# Editing a minibinder against a type I secretion repeat

The target is a protein segment annotated as two copies of the GGXGXDXXX repeat, a motif associated with type I secretion. The binding site consists of short strands and the loops between them, with hydrophobic side chains and exposed backbone available to a partner.

Target sequence: MAGNDKLVGSSGDDTLVGGTGDDELHGNGGNNTFLFSGSFGHDTLYDLQSNDRLVFIGSGASGDYRNSLSEVDDNLVLTLGDNSVTLVGVTAQTLSGDQLVLA

Starting binder, an 86-residue minibinder: SPFDFADSPLKVADDDNNQNVVSTFGDLLKIYGAEVEQDSNTFKVKIGGEEFTFDYDPGSRSNQREFRREFRRFMRRVRRALRRRA

Computed backbone of the complex, before any changes:
């Protein structure tokens, strides 16, 4: 098991890579890009803002990522194979289409 | 836009190794149309007629500040080449 990391952005625009493991990600303001590739584990993203982007690289390419979204309590969870990202305090209605990029 | 992330400071989790960092950006660069080759200690990026090479130690610990500094500098060169094509 990879260790859990806490990755905190600056107040400006950051590109954040959590890598493997179950990570806590904080954008901390600004226009941030969160990159997810390979076996990125089960991450939790706090404070996602409307100008942020999530980019999933080589994610197993169903192309129909919208069916991979589920609301759990007050959070939105994206599940891609054995990996997931929990977006704290986000609903499907508050997540714009431009914010989620599958490649 | 994808260029916005390229101008931002890069932050990487402490437990990720150098090869994983390189591979993640290699995959991203392919989305932008670059050709990417990665050997055990070499990362090559071809954009149009330009070729960029980054040598690294794949066994290095993920917390190496020198690796991150050098890789960020390398990526600035690559991002400039991508912008020329845009």
């Amino acid at each position: 098991m990879a260790g859990n990391d806490k990755l905190v952005g600056s107040s400006g625009d950051d590109t954040l890579v959590g890598g493997t493991g179950d990570d806590e990600l904080h954008g901390n303001g600004g226009n941030n890009t969160f990159l997810f590739s390979g076996s990125f584990g089960h991450d939790t993203l706090y404070d996602l803002q409307s100008n942020d982007r999530l980019v999933f690289i080589g994610s197993g390419a169903s192309g129909d990522y919208r069916n991979s979204l589920s609301e759990v309590d007050d959070n939105l969870v994206l599940t891609l194979g054995d990996n997931s990202v929990t977006l704290v305090g986000v609903t499907a209605q508050t997540l714009s289409g431009d914010q989620l990029v599958l490649a | 836009s994808p260029f916005d992330f390229a101008d931002s400071p890069l932050k990487v989790a402490d437990d990720d190794n150098n090869q994983n960092v390189v591979s993640t950006f290699g995959d991203l660069l392919k989305i932008y149309g670059a050709e990417v080759e990665q050997d055990s200690n070499t990362f090559k990026v071809k954009i149009g007629g330009e070729e960029f090479t980054f040598d690294y130690d794949p066994g290095s610990r993920s917390n190496q500040r020198e690796f991150r500094r050098e890789f960020r500098r390398f990526m600035r060169r690559v991002r400039r080449a991508l912008r020329r094509r845009a």

The binder initially meets this site in two ways. Its N-terminal loop forms backbone hydrogen bonds with target T15 and V17, while its first helix rests against target V17, L35, S37, I57 and A103.

All structures and effects described here are model predictions, and none has been tested experimentally. Every edit is to the binder, and each variant is made from and compared with the baseline, the best design up to that point.

## S8L

The predicted effect of S8L is a large improvement in affinity over the starting design. Binder S8, in the N-terminal loop, lies against target D13 and D14. Leucine instead contacts target T33, and the binder shifts: its F3 gains contacts with target V55 and V101, and its P9 with target D13. Binder P9 and K11 give up backbone-to-backbone hydrogen bonds with target T15 and V17, respectively.

Leucine suits the methyl group of threonine better than it suits two carboxylates, and the new hydrophobic packing plausibly outweighs the lost bonds. S8L becomes the baseline.

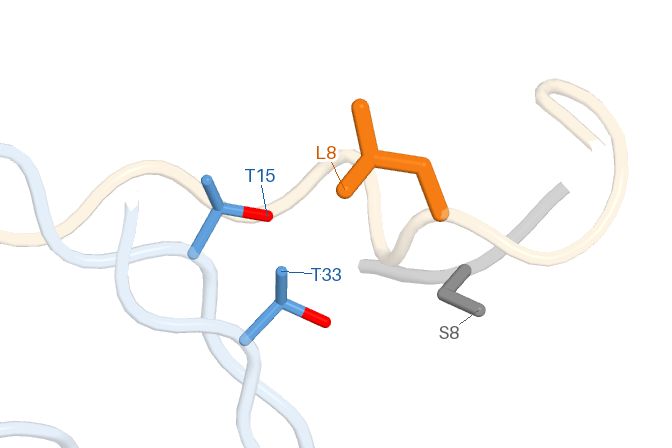
S8L near target T15 and T33, with the old binder laid onto the new pose, the old side chain in gray, the new one in orange and target residues in blue. Each close-up shows one of several predicted models, with close polar atoms joined by dashes; the text counts only contacts that most of the models share.

## K11Y

K11Y appears to impair predicted binding. Binder K11, further along the loop, hydrogen-bonds to target T15 through its backbone. Tyrosine keeps that bond and adds a contact with target D14, so an extra contact is no guarantee of progress. Losing a positive charge near an acidic stretch may be the cost. The baseline keeps K11.

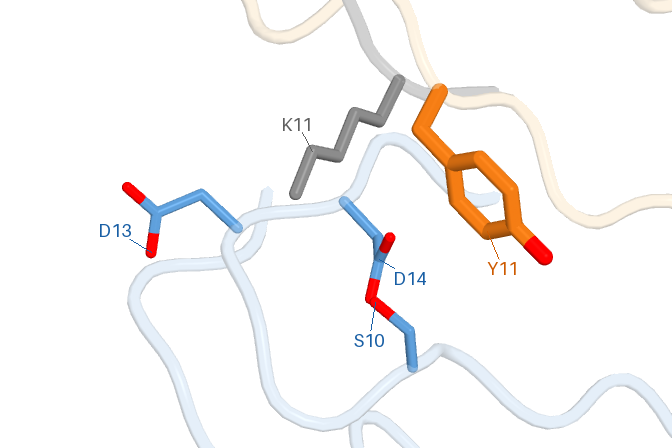
K11Y beside target S10, D13 and D14.

## V12F

For this binder, V12F greatly hinders modelled binding. Binder V12 only grazes target T15, and with phenylalanine the complex has no reliable predicted arrangement. Valine favors an extended backbone and sits between two residues that hydrogen-bond to the target, so a bulky ring may disturb their alignment. The edit is dropped.

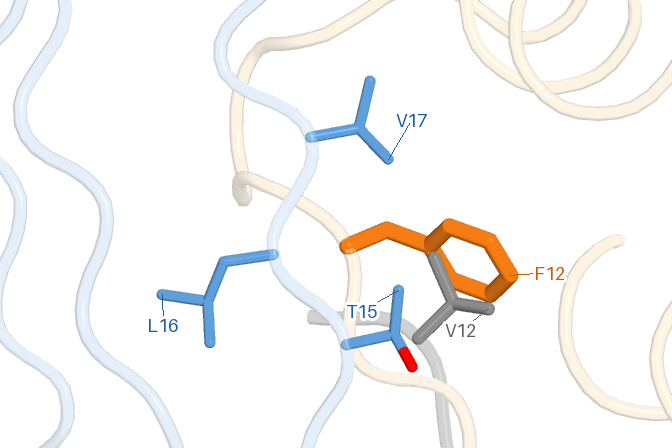
V12F laid onto the baseline pose, near target T15, L16 and V17.

## P2L

Introduce P2L and the result is a steep decline in predicted binding. Binder P2, near the tip of the loop, makes only marginal contact with target V101. Leucine reaches target V55, but the binder moves. Its F3 loses target V55 and V101, and its L8 leaves target T33 for D13 and D14, where the original serine lay.

The leucine seems to compete with its aromatic neighbor for the same surface, undoing the arrangement that S8L produced. P2 stays.

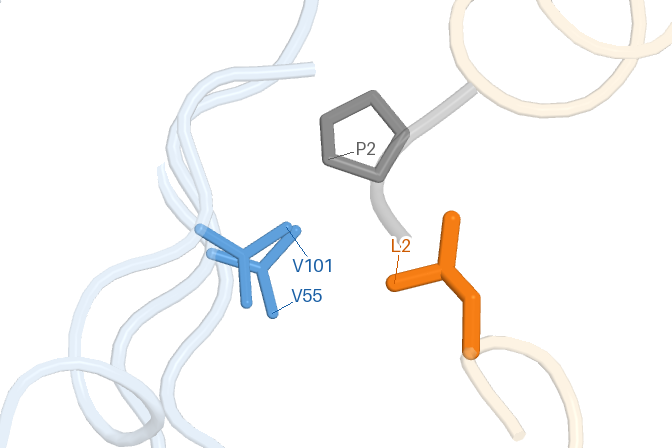
P2L near target V55 and V101, with the old binder laid onto the new pose.

## L28V

The L28V variant is predicted to bind the target far less strongly than the baseline. Binder L28 extends from the first helix to target I57, and with valine the model finds no convincing placement for the binder. Valine is shorter and less favorable in a helix, so it probably fails to maintain this hydrophobic contact. L28 is retained.

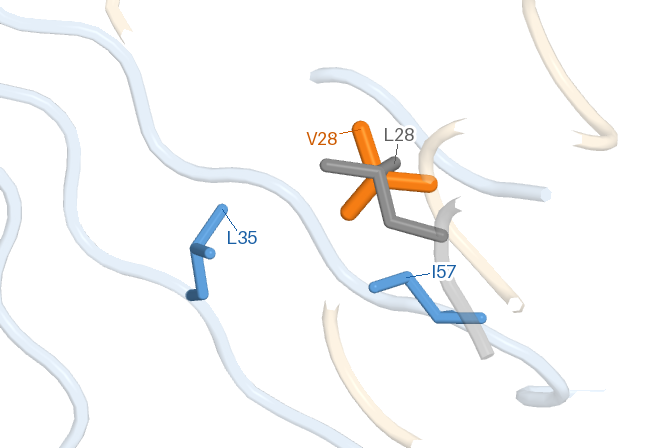
L28V with target L35 and I57.

## P9F/F43L

At a glance, P9F/F43L seems to hurt modelled binding badly. Binder P9 rests against target D13 and D14, and its backbone hydrogen-bonds to target T15. Binder F43, in the second strand, has no consistent contact with the target. The variant yields no dependable pose.

Removing proline could loosen the loop, while shrinking F43 could disturb the binder's own fold. The two effects cannot be separated, and neither edit is kept.

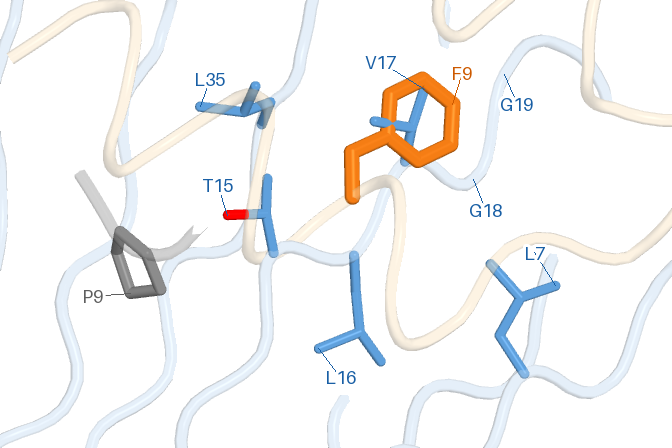
P9F laid onto the baseline pose, with target residues including T15, L16 and V17.

## L8V

The predicted effect of L8V is a large drop in affinity from the baseline. Where leucine contacts target T33, valine lies against target D13, D14 and T15. The binder shifts, and its P9 regains a backbone-to-backbone bond with target T15, but its F3 loses target V55 and V101.

Serine and valine thus give similar arrangements, both different from leucine's. Hydrophobicity alone is evidently insufficient here, and leucine's reach or shape probably matters. L8 stays.

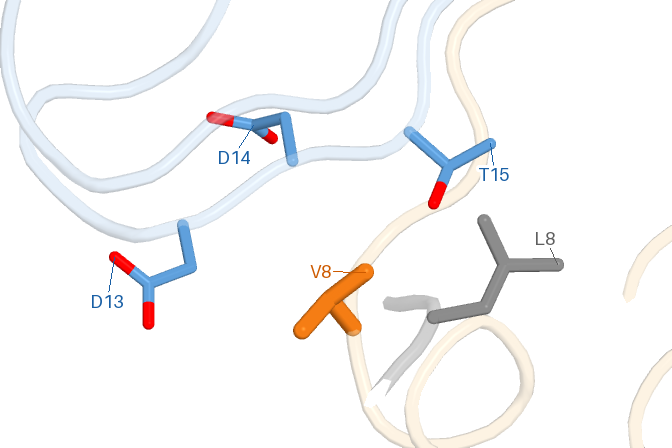
L8V beside target D13, D14 and T15, with the old binder laid onto the new pose.

## K11R/N20W

K11R/N20W appears to impair computed binding severely. In the baseline, binder K11 bonds to the backbone of target T15, and N20, in the first helix, sits against target G19. The variant cannot be placed with confidence.

Arginine preserves the charge, whereas tryptophan puts a large ring beside a target loop. Crowding is one possibility, but neither edit is tested alone. Both are discarded.

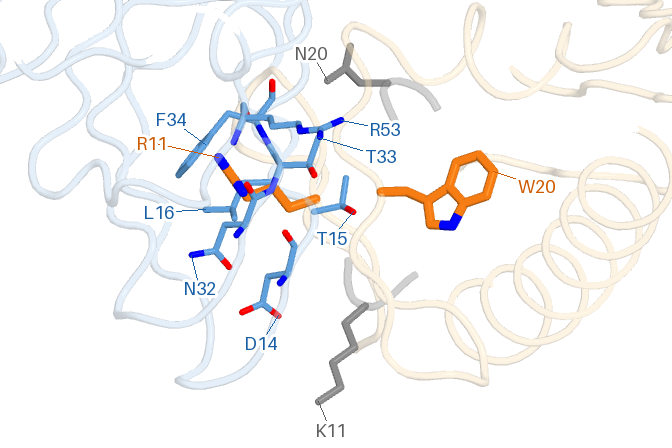
K11R/N20W laid onto the baseline pose, with target residues including D14, T15, T33 and R53.

## F25A

For this binder, F25A is expected to hinder binding greatly. Binder F25 projects from the first helix onto target T15 and L35, and alanine leaves the complex without a well-defined pose. Alanine suits a helix, so the likely problem is the missing ring, which covers nonpolar surface that a methyl group cannot. F25 is kept.

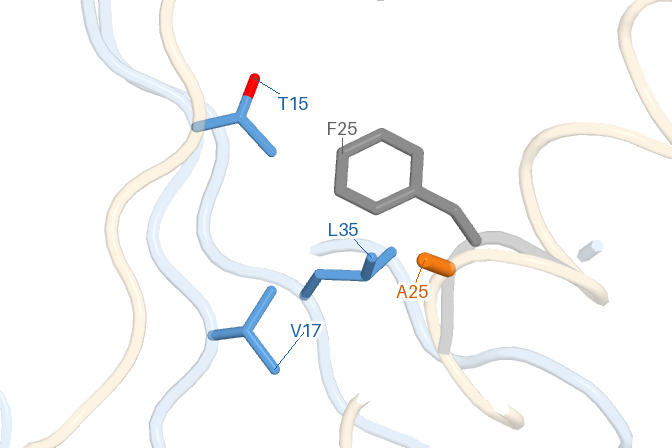
F25A with target T15, V17 and L35.

## F3Y/L28F

Introduce F3Y/L28F and predicted binding falls sharply. The edits alter two hydrophobic contacts, binder F3 on target V55 and V101, and binder L28 on target I57. No trustworthy pose emerges.

Tyrosine's hydroxyl may be poorly accommodated among valines, or phenylalanine may be the wrong shape for position 28. Either could account for the result, and neither is carried forward.

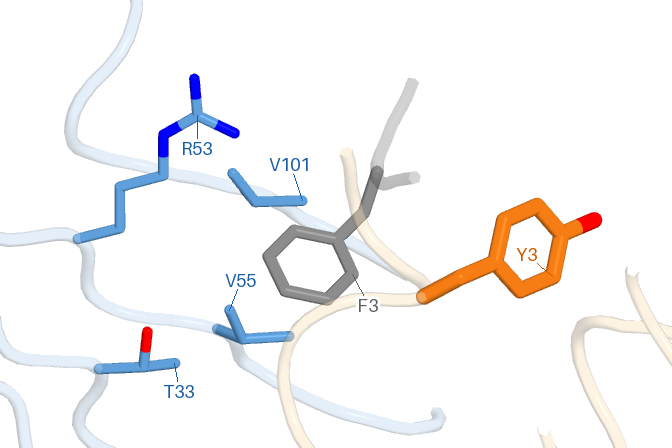
F3Y laid onto the baseline pose, near target T33, R53, V55 and V101.

## N20Q/T24Y

The N20Q/T24Y variant is predicted to bind much more weakly than the baseline. The two positions lie about a turn apart on the first helix, with binder N20 against target G19 and T24 against target V17 and L35. With both enlarged, the binder has no clear placement. A closely seated helix may lack room for the extra bulk, though the responsible edit is unknown. The baseline is unchanged.

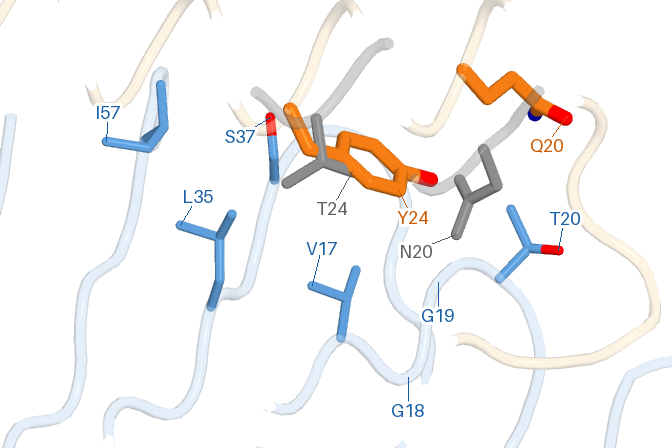
N20Q/T24Y with target residues including V17, G19 and L35.

## L10F/D14L

A first look at L10F/D14L suggests a heavy loss of predicted binding. Binder L10 brushes target T15, while its replacement makes no lasting contact. Binder D14 lightly touches target L7, and leucine there only skims target L7 and V17. Meanwhile, binder F25 loses its contact with target T15.

Neither new side chain finds substantial packing, although these modest changes do not fully explain so large a decline. Both edits are dropped.

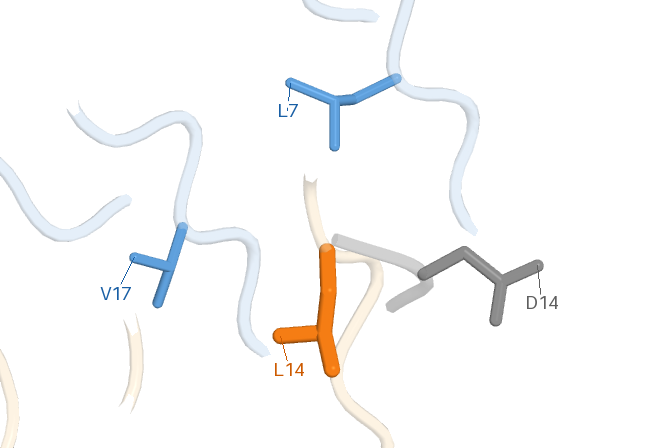
D14L near target L7 and V17.

## A13G

The predicted effect of A13G is a large decline in affinity. Binder A13, in the loop, shares a backbone hydrogen bond with target T15 and contacts target L16. Glycine keeps neither interaction and only grazes target D5, L7 and V17.

The pose changes, bringing binder F5 onto target T15, T33 and L35, while binder F3 and L8 lose their hold on V55, V101 and T33. Glycine's flexibility and missing methyl group may let the loop slip. A13 stays.

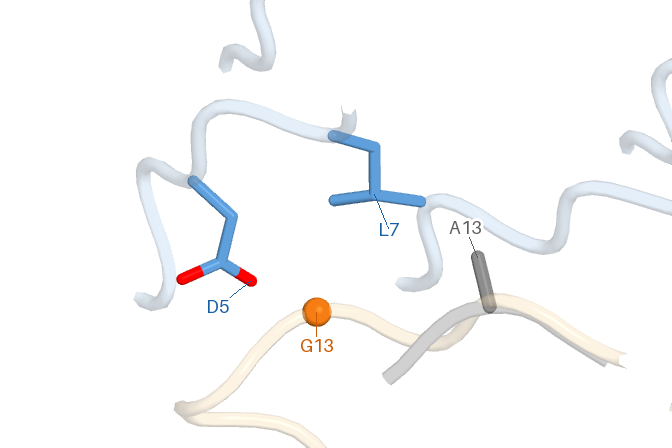
A13G near target D5 and L7, with the old binder laid onto the new pose.

## A13I

A13I appears to weaken modelled binding drastically. In place of alanine's interactions with target T15 and L16, isoleucine gives no credible bound arrangement. Together with A13G, this suggests a narrow size preference: a methyl group helps seat the loop, but a branched side chain may keep the backbones apart. Alanine is again retained.

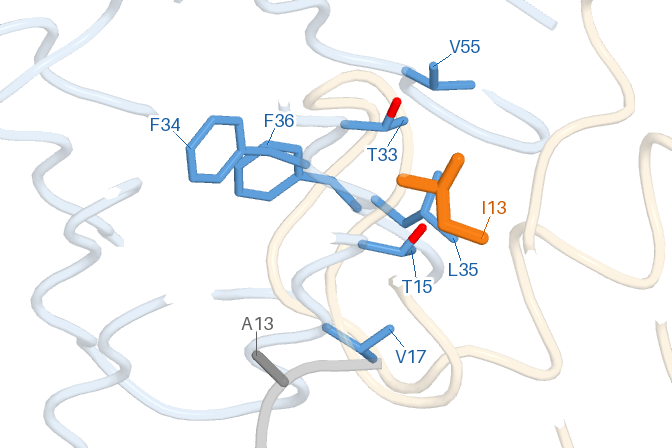
A13I laid onto the baseline pose, with target residues including T15, V17, T33 and L35.

## K11P/N20S

For this binder, K11P/N20S strongly hinders predicted binding. Binder P11 loses lysine's backbone bond to target T15 and only brushes T15 and V17. Binder S20 trades asparagine's packing against target G19 for glancing contacts with target V17, G19 and T20. As the pose shifts, binder T24 gains target S37, but A13 and F25 both lose their interactions with target T15.

Proline has no backbone NH to donate, which could disrupt the pairing, although serine may also contribute. Neither edit is kept.

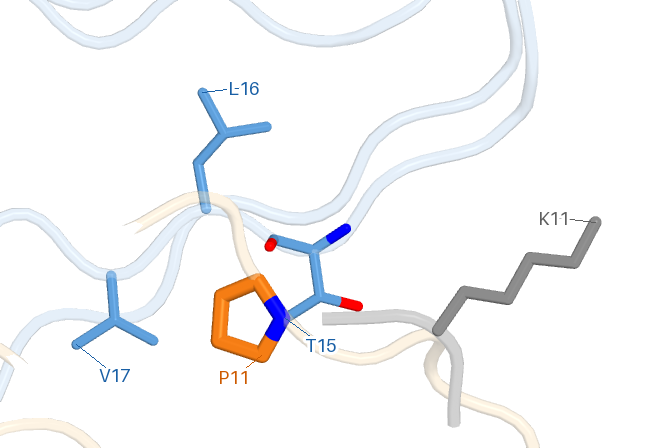
K11P beside target T15, L16 and V17, with the old binder laid onto the new pose.

## F3W/D14K

Introduce F3W/D14K and predicted binding improves. Binder W3 preserves phenylalanine's contacts with target V55 and V101 and also reaches target R53. Binder K14, like the aspartate it replaces, has only a faint contact with target L7. On the helix, binder L28 gains a contact with target L35.

Tryptophan's broader ring can cover the valines while lying against arginine, and replacing a negative charge with a positive one may suit this acidic target. Neither edit can be credited alone, and both enter the baseline.

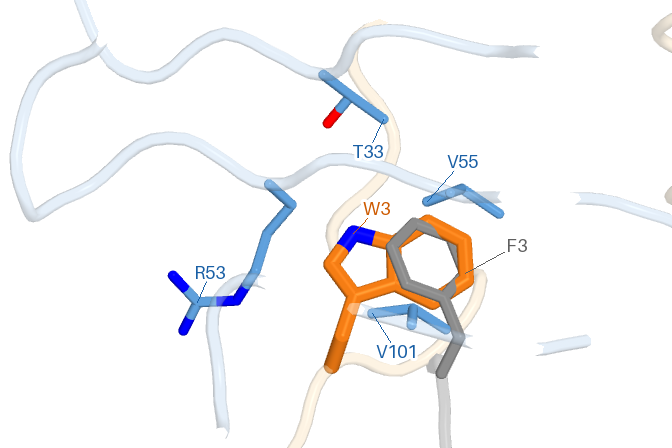
F3W near target T33, R53, V55 and V101, with the old binder laid onto the new pose.

## Y32V

The Y32V variant is expected to bind far less strongly than the new baseline. Binder Y32, in the first helix, makes no persistent target contact, yet valine leaves the pose uncertain. Interface contacts do not explain this. Tyrosine may support the helix or its packing within the binder, and it is kept.

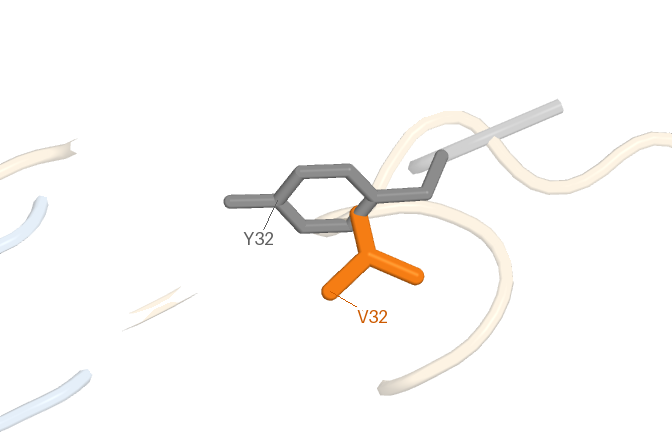
Y32V, with no target residue close enough to be drawn.

## The final design

The best design is S8L/F3W/D14K. Its interface is modelled with confidence, and its predicted binding is far better than that of the starting binder.

Final sequence: SPWDFADLPLKVAKDDNNQNVVSTFGDLLKIYGAEVEQDSNTFKVKIGGEEFTFDYDPGSRSNQREFRREFRRFMRRVRRALRRRA

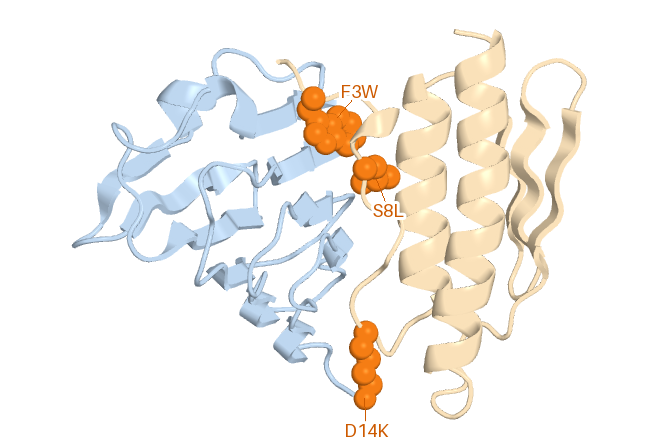
The final complex, with the target in pale blue, the binder in pale orange and side chains that differ from the start as orange spheres.

## What this target wants from a binder

The predictions favor a loop held by two hydrophobic anchors. Binder position 3 presents an aromatic ring to target V55 and V101, with tryptophan also reaching R53. Position 8 needs leucine's reach, and in the final design it contacts target T15, T33 and L35. Binder P9, K11 and A13 hydrogen-bond to target T15 through their backbones, with lysine preferred at 11 and alanine at 13. Lysine at 14 is favored only as tested, together with W3.

On the helix, the models favor an aromatic ring at 25 against target T15, V17 and L35, and leucine at 28 against target L35 and I57. Compact binder residues N20 and T24 sit against target G19 and V17/L35, respectively, while binder D27 hydrogen-bonds to target S37.

The predictions argue against shortening the side chains at 8, 25 or 28, adding bulk at 12 or 13, putting glycine at 13, or placing a competing leucine at 2. They also favor keeping binder Y32, despite its lack of a regular target contact. Above all, they favor edits that preserve both loop anchors, since new contacts elsewhere do not make up for losing them in any variant here.